A binder for this site has to solve a mixed chemical problem: covering aromatic and aliphatic side chains while accommodating the charged groups scattered among them. The target is an FeS cluster biogenesis domain-containing protein from Anaerobacillus, possibly a single domain of it, and the binder is a nanobody.

Target sequence: MVFEISQSAAEFYKNEFVLGNNEAVRLFVRGAEGFFIGVEKDLLEKESHIIEKNGVKFFITENDQWHFEGKTLDFDPKTESMILS

Starting nanobody: QVKLQQSGGGLVQPGGSLRLSCAASESVSKTDAMGWYRQAPGNQRELVATITGYLMVYYADSVKGRFTISRDNAKNTVYLQMNNLEPGDTAVYYCNLEVFRGRDDYTEYWGQGTQVTVSS

Numbering is sequential along each chain, without an antibody scheme, and mutations always refer to the binder. The parent sequence is the best design so far. All structures and binding outcomes here are computed, not measured.

## A33L/Y54I/Y106W

Q: Binder Ala33 rests on target Phe36, and Tyr106 on target Arg30. Binder Tyr54 touches target Glu16, Phe17 and Val39 and makes a backbone hydrogen bond with Tyr13. Is A33L/Y54I/Y106W predicted to improve binding?

A: No, predicted binding is far worse. No reliable complex emerges, so contacts cannot identify the cause.

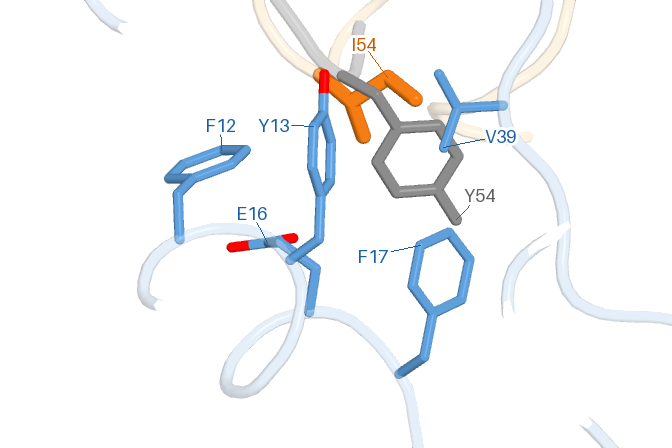
Y54I beside target Tyr13, Glu16 and Phe17, with the old side chain gray, the new one orange and target residues blue. Only one of the repeated predictions is pictured each time, with dashes for its possible hydrogen bonds; some don't hold up in repeat predictions, and the text doesn't count them.

## Y58F

Q: Binder Tyr58, in CDR2, lies against target Phe36. Would Y58F be expected to outcompete the parent sequence?

A: Plausibly not; they look evenly matched. Phenylalanine keeps the contact, suggesting that the hydroxyl adds little.

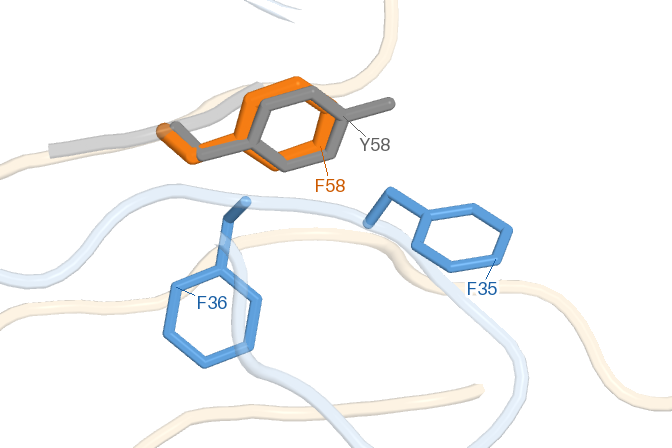
Y58F with target Phe35 and Phe36.

## V57W/Y58R/F100L

Q: Binder Val57 touches target Ser81, Tyr58 meets target Phe36, and Phe100 lies on target Phe28 and Glu40. Does V57W/Y58R/F100L bring stronger predicted binding?

A: No, it weakens. All three keep their partners, while Trp57 adds a hydrogen bond to target Ser81 and Arg58 one to the target's Phe35 backbone. Binder Leu47 leaves target Phe36. The new bonds may not repay the loss of aromatic surface at 58 and 100.

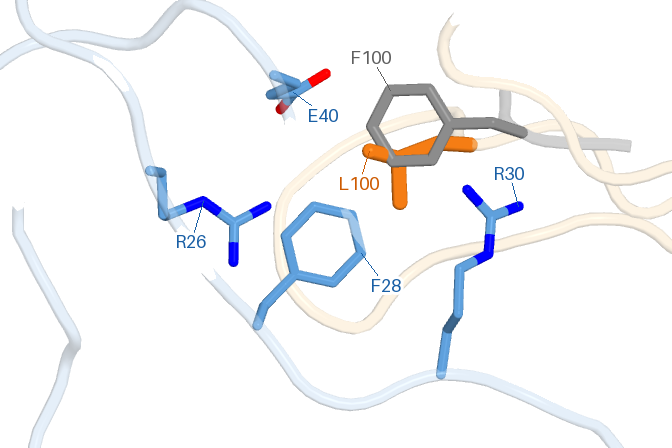
F100L with target Phe28, Arg30 and Glu40.

## D32N/L55D/E108D

Q: Binder Leu55 nestles against target Phe12 and Ser81, pairing backbones with Met82. Binder Asp32 grazes target Arg30, and Glu108 has no lasting partner. Could D32N/L55D/E108D cost some predicted grip?

A: Yes, the grip loosens. Asp55 only brushes target Glu80, and neighboring binder Tyr54 loses target Tyr13 and Val39. The other mutated residues remain marginal. A carboxylate probably suits this oily patch, edged by an acid, poorly.

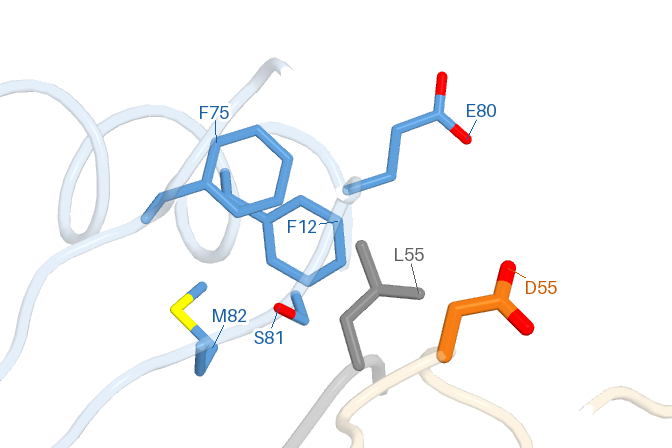
L55D with target Phe12, Glu80, Ser81 and Met82.

## T52A/Y54S/L55N

Q: In CDR2, binder Thr52 skims target Arg30, while Tyr54 and Leu55 cover the target helix around Phe12 and Glu16. How should T52A/Y54S/L55N rank against the parent sequence in predicted binding?

A: Far below it. Ala52 stays peripheral, Ser54 scarcely reaches the helix, and Asn55 keeps target Phe12 but loses the Met82 backbone pairing. Binder Met56 also leaves target Leu73. Smaller, polar side chains likely leave this surface poorly covered.

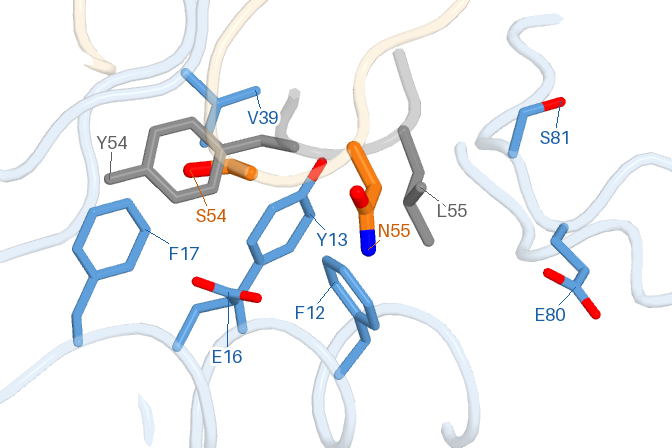
Y54S and L55N with target Phe12, Tyr13, Glu16 and Ser81.

## L55W/Y106N/E108M

Q: Binder Leu55 contacts target Phe12, Ser81 and Met82, Tyr106 leans on target Arg30, and Glu108 is unengaged. Following L55W/Y106N/E108M, how does modelled binding compare?

A: It is worse than the parent sequence's. Trp55 keeps target Phe12 and Met82 but loses Ser81. Asn106 disengages, while Met108 reaches target Gly31 and Ala32. Either the bulk at 55 or the missing ring at 106 could be responsible.

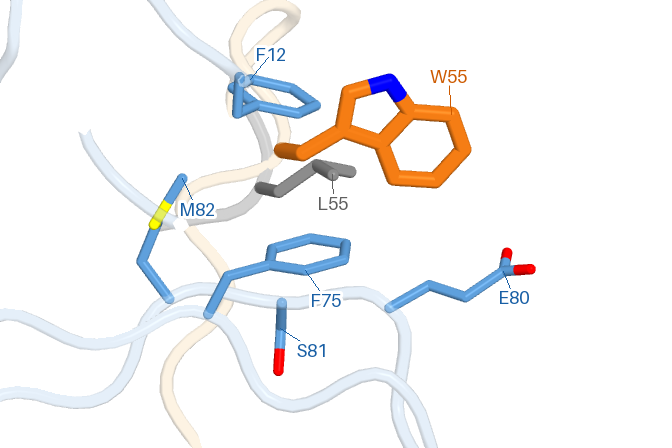
L55W with target Phe12, Ser81 and Met82.

## L55F

Q: Binder Leu55 sits between target Phe12 and Ser81, its backbone bonded to that of Met82. Is L55F predicted to improve binding?

A: No, it is roughly neutral. Phenylalanine preserves these contacts, so the spot seems to accept a ring without rewarding it.

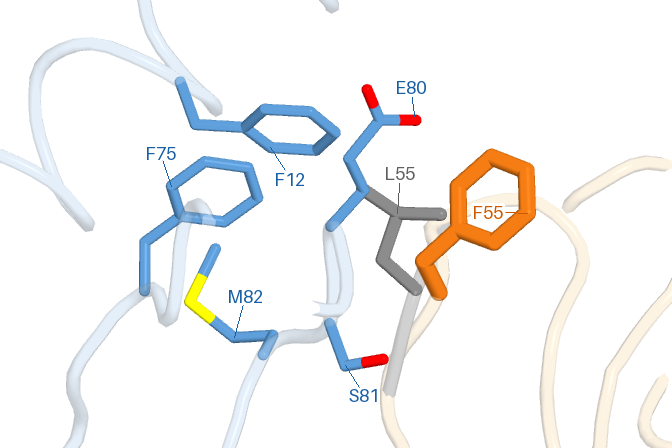
L55F with target Phe12, Ser81 and Met82.

## T52N/L55D/Y106L

Q: Binder Thr52 grazes target Arg30, Tyr106 rests on it, and Leu55 occupies the patch by target Phe12. Would T52N/L55D/Y106L be expected to outcompete the parent sequence?

A: No, plausibly it would lose by a wide margin. The prediction yields no dependable arrangement to inspect. Aspartate at 55 is again a suspect, though never tested alone.

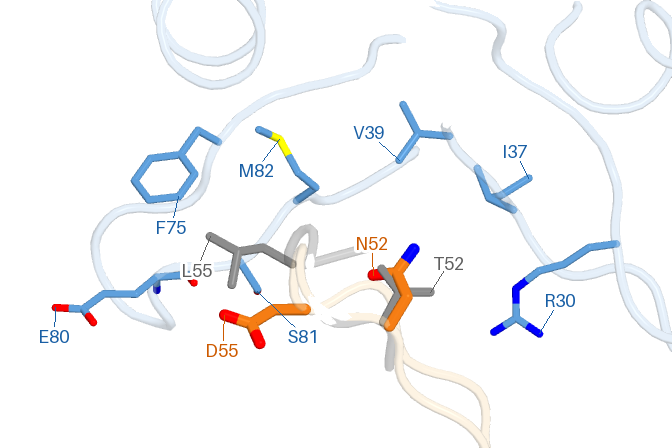
T52N and L55D with target Arg30, Glu80, Ser81 and Met82.

## A33V/E98I/R103P

Q: Binder Ala33 touches target Phe36. In CDR3, Glu98 forms a salt bridge with target Arg30, and Arg103 bridges to target Asp42 and Glu45 while lying against positively charged Arg26. Does A33V/E98I/R103P bring stronger predicted binding?

A: No, it weakens. The binder shifts, with Val33, Ile98 and Phe100 on target Phe36, which binder Leu47 and Tyr58 leave. Pro103 merely brushes target Arg30. The lost salt bridges may outweigh the new packing.

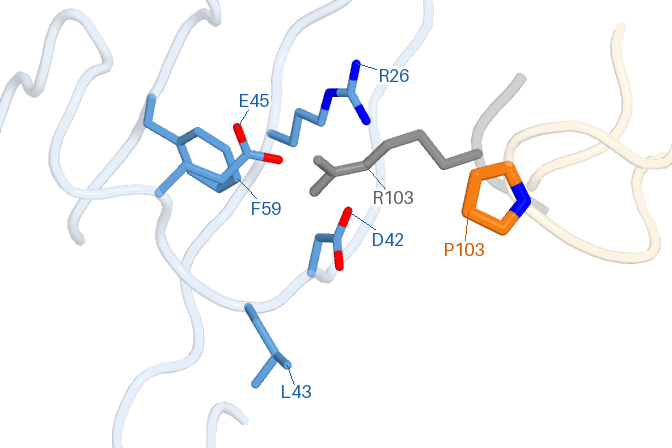
R103P with target Arg26, Asp42 and Glu45.

## D32L/F100I/R103F

Q: Binder Asp32 hardly reaches target Arg30, Phe100 covers target Phe28 and Glu40, and Arg103 pairs with target Asp42 and Glu45. Could D32L/F100I/R103F cost some predicted grip?

A: Yes, the grip loosens. Leu32 stays marginal, and neither Ile100 nor Phe103 finds a stable partner. CDR3 probably suffers from losing a ring contact and its pairing with the acids together.

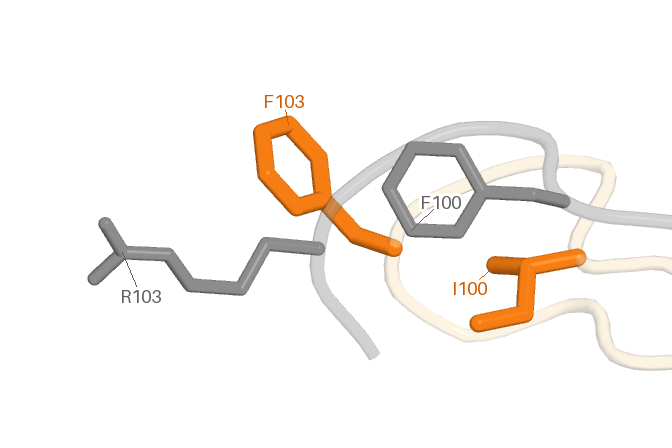
F100I and R103F, with the old binder laid onto the new pose and no target residue near enough to draw.

## L55Y/Y58K/E98P

Q: Binder Leu55 contacts target Phe12, Ser81 and Met82, Tyr58 touches target Phe36, and Glu98 pairs with target Arg30. How should L55Y/Y58K/E98P rank in predicted binding?

A: Level with the parent sequence. In a shifted pose, Tyr55 keeps target Phe12 and Met82, Lys58 hydrogen-bonds to the target's Phe35 backbone, and Pro98 meets target Phe36. Binder Asp32 takes over the salt bridge to target Arg30, perhaps offsetting the losses.

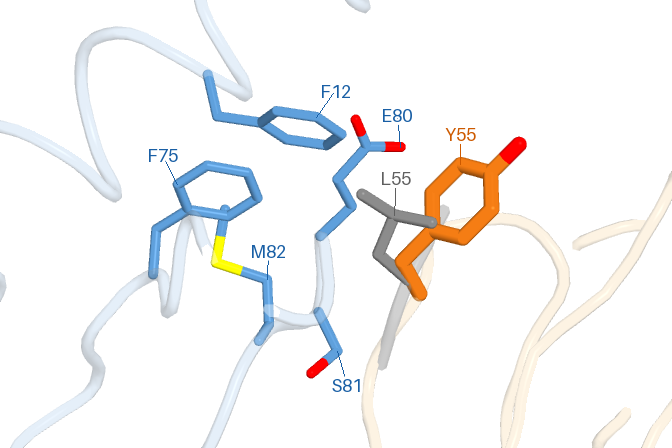
L55Y with target Phe12, Ser81 and Met82.

## E98R/R101I/D104I

Q: Binder Glu98 holds target Arg30 through a salt bridge and a backbone hydrogen bond, while Arg101 and Asp104 lack steady partners. Following E98R/R101I/D104I, how does modelled binding compare?

A: It is better, and this design becomes the parent sequence. The binder repositions: Arg98 lies on target Phe36, Ile104 on target Arg30, and Phe100 reaches both. Ile101 remains free, and framework Thr68 meets target Thr79. Reseating CDR3 may explain the gain, but no single mutation can be credited.

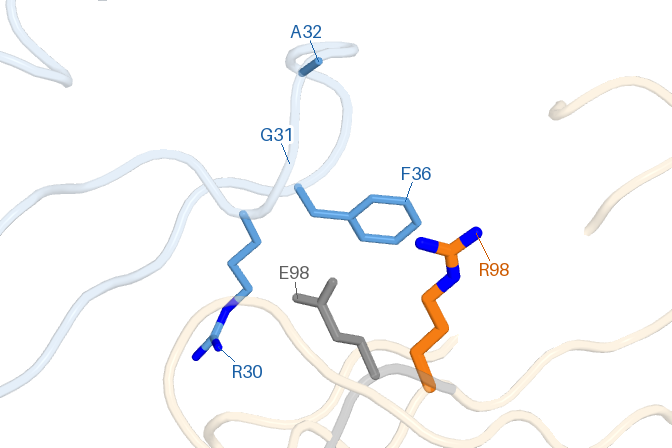
E98R with target Arg30, Gly31, Ala32 and Phe36.

## Y54F/Y58R/F100V

Q: Binder Tyr54 now rests on target Tyr13, Glu16 and Phe17, Tyr58 on target Phe35, and Phe100 on target Arg30 and Phe36. Is Y54F/Y58R/F100V predicted to improve binding?

A: No, predicted binding is far worse. Each position keeps its partners, and Arg58 adds a hydrogen bond to the target's Phe35 backbone. Binder Leu47, Thr50 and Ile104 lose contacts, while Thr52 gains target Phe36. Valine may cover too little surface, but the contacts do not fully explain so large a drop.

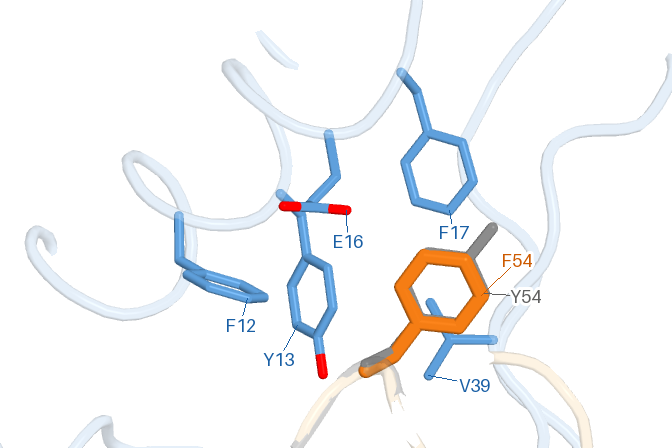
Y54F with target Tyr13, Glu16 and Phe17.

## F100W

Q: Binder Phe100 lies against target Arg30 and Phe36. Would F100W be expected to outcompete the parent sequence?

A: Yes, plausibly it would, and it becomes the new parent. Tryptophan keeps both partners. Binder Tyr54 regains target Val39, while Ile104 eases off target Arg30. The broader indole likely covers the arginine and phenylalanine better, consistent with the predicted losses in designs carrying leucine, isoleucine or valine here.

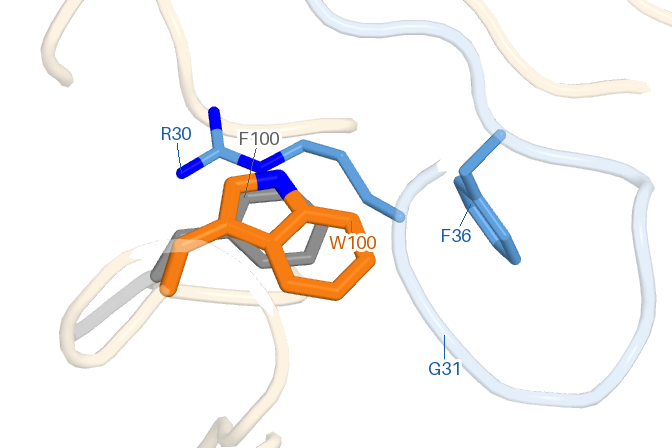
F100W with target Arg30, Gly31 and Phe36.

## Y54I/R98T/R103Q

Q: Binder Tyr54 spans target Tyr13, Glu16, Phe17 and Val39. Binder Arg98 touches target Phe36 and now pairs with Glu33, while Arg103 bridges to target Glu40 and Asp42. Does Y54I/R98T/R103Q bring stronger predicted binding?

A: No, it weakens sharply. Ile54 loses target Glu16 and Phe17, and Thr98 only grazes target Phe36. Gln103 hydrogen-bonds to target Arg26 but cannot form salt bridges. Reduced helix coverage and lost charge pairing probably add up.

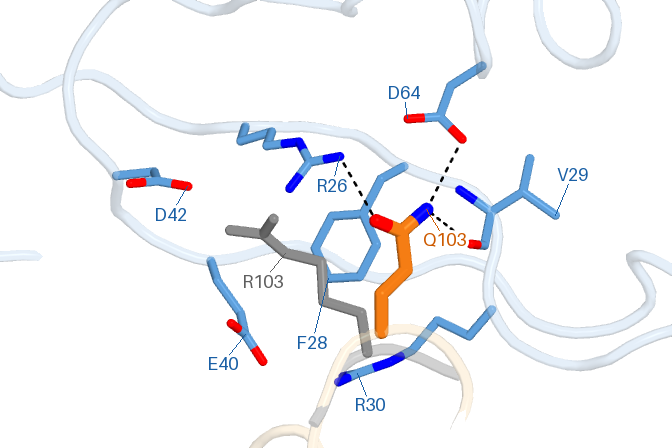
R103Q with target Arg26, Phe28, Glu40 and Asp42.

## K30N

Q: Binder Lys30, in CDR1, forms a salt bridge with target Glu16. Could K30N cost some predicted grip?

A: Yes, the grip loosens. Shorter, neutral asparagine hardly reaches the glutamate, and binder Tyr54 loses target Val39 and its hydrogen bond with Tyr13. New contacts from binder Met56, Val57 and Ile104 do not compensate. The salt bridge may also help seat CDR2.

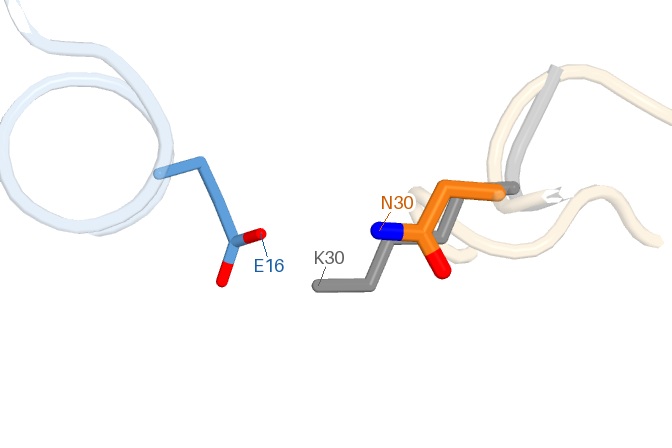
K30N with target Glu16.

## I104V

Q: Binder Ile104 only skims target Val29, Arg30 and Gly31. How should I104V rank in predicted binding?

A: Level with the parent sequence, which is retained. Valine just brushes target Gly31, so the missing carbon probably contributed little.

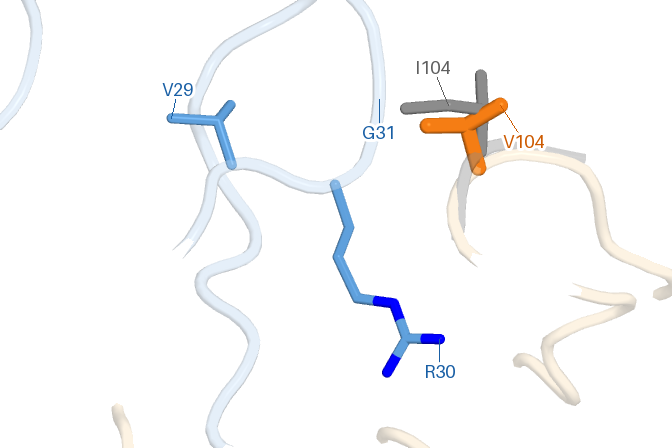
I104V with target Val29, Arg30 and Gly31.

## G102K

Q: Binder Gly102 hydrogen-bonds through its backbone to target Arg30. Following G102K, how does modelled binding compare?

A: It is comparable, so the parent sequence stays. Lys102 keeps that bond and adds no contact, while binder Tyr54 slips off target Val39. A backbone interaction can plausibly survive with either residue.

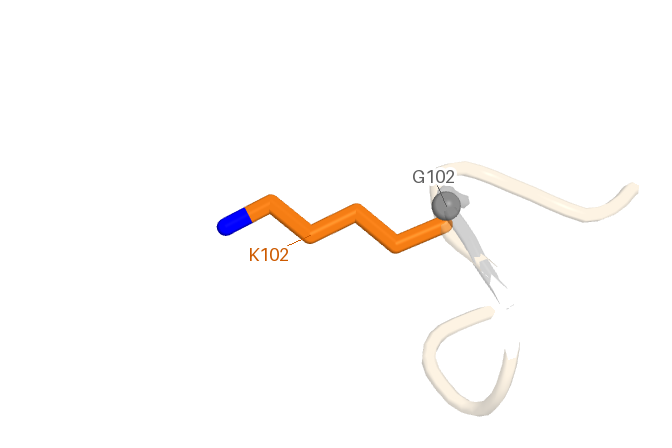
G102K, with no target residue near enough to draw.

## What the predictions favor

The best design carries E98R/F100W/R101I/D104I. Its modelled interface is confident, and its predicted binding is far better than the starting nanobody's.

Final sequence: QVKLQQSGGGLVQPGGSLRLSCAASESVSKTDAMGWYRQAPGNQRELVATITGYLMVYYADSVKGRFTISRDNAKNTVYLQMNNLEPGDTAVYYCNLRVWIGRIDYTEYWGQGTQVTVSS

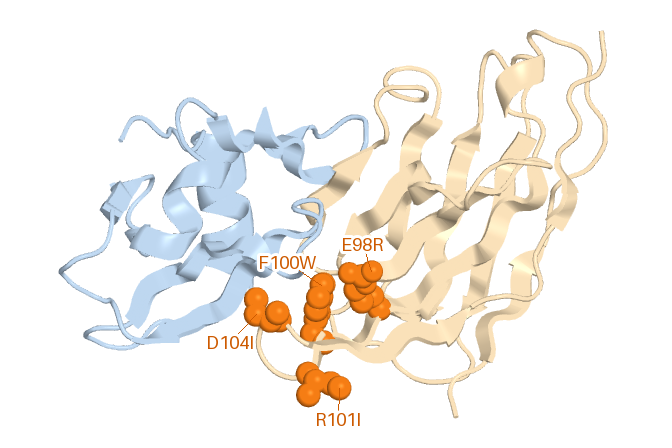
The final complex, with the target pale blue, the binder pale orange and side chains that differ from the start as orange spheres.

The predictions favor a hydrophobic CDR2. Binder Tyr54 covers the target helix, and every design replacing it fares far worse, though always alongside other mutations. Position 55 suits leucine or phenylalanine beside target Phe12, with its backbone paired to Met82. Binder Met56, never varied, touches target Ile37, Val39 and Leu73. In CDR3, the clearest preference is tryptophan at 100, against target Arg30 and Phe36.

Around this core, the predictions favor long, positive side chains facing target acids: Lys30 with Glu16, Arg98 with Glu33, and Arg103 with Glu40 and Asp42. Only the lysine is tested alone. Binder positions 58, 102 and 104 tolerate some change. The choices to avoid are small polar or acidic residues at 54 and 55, aliphatic residues at 100, and removal of the positive charge at 30 or 103.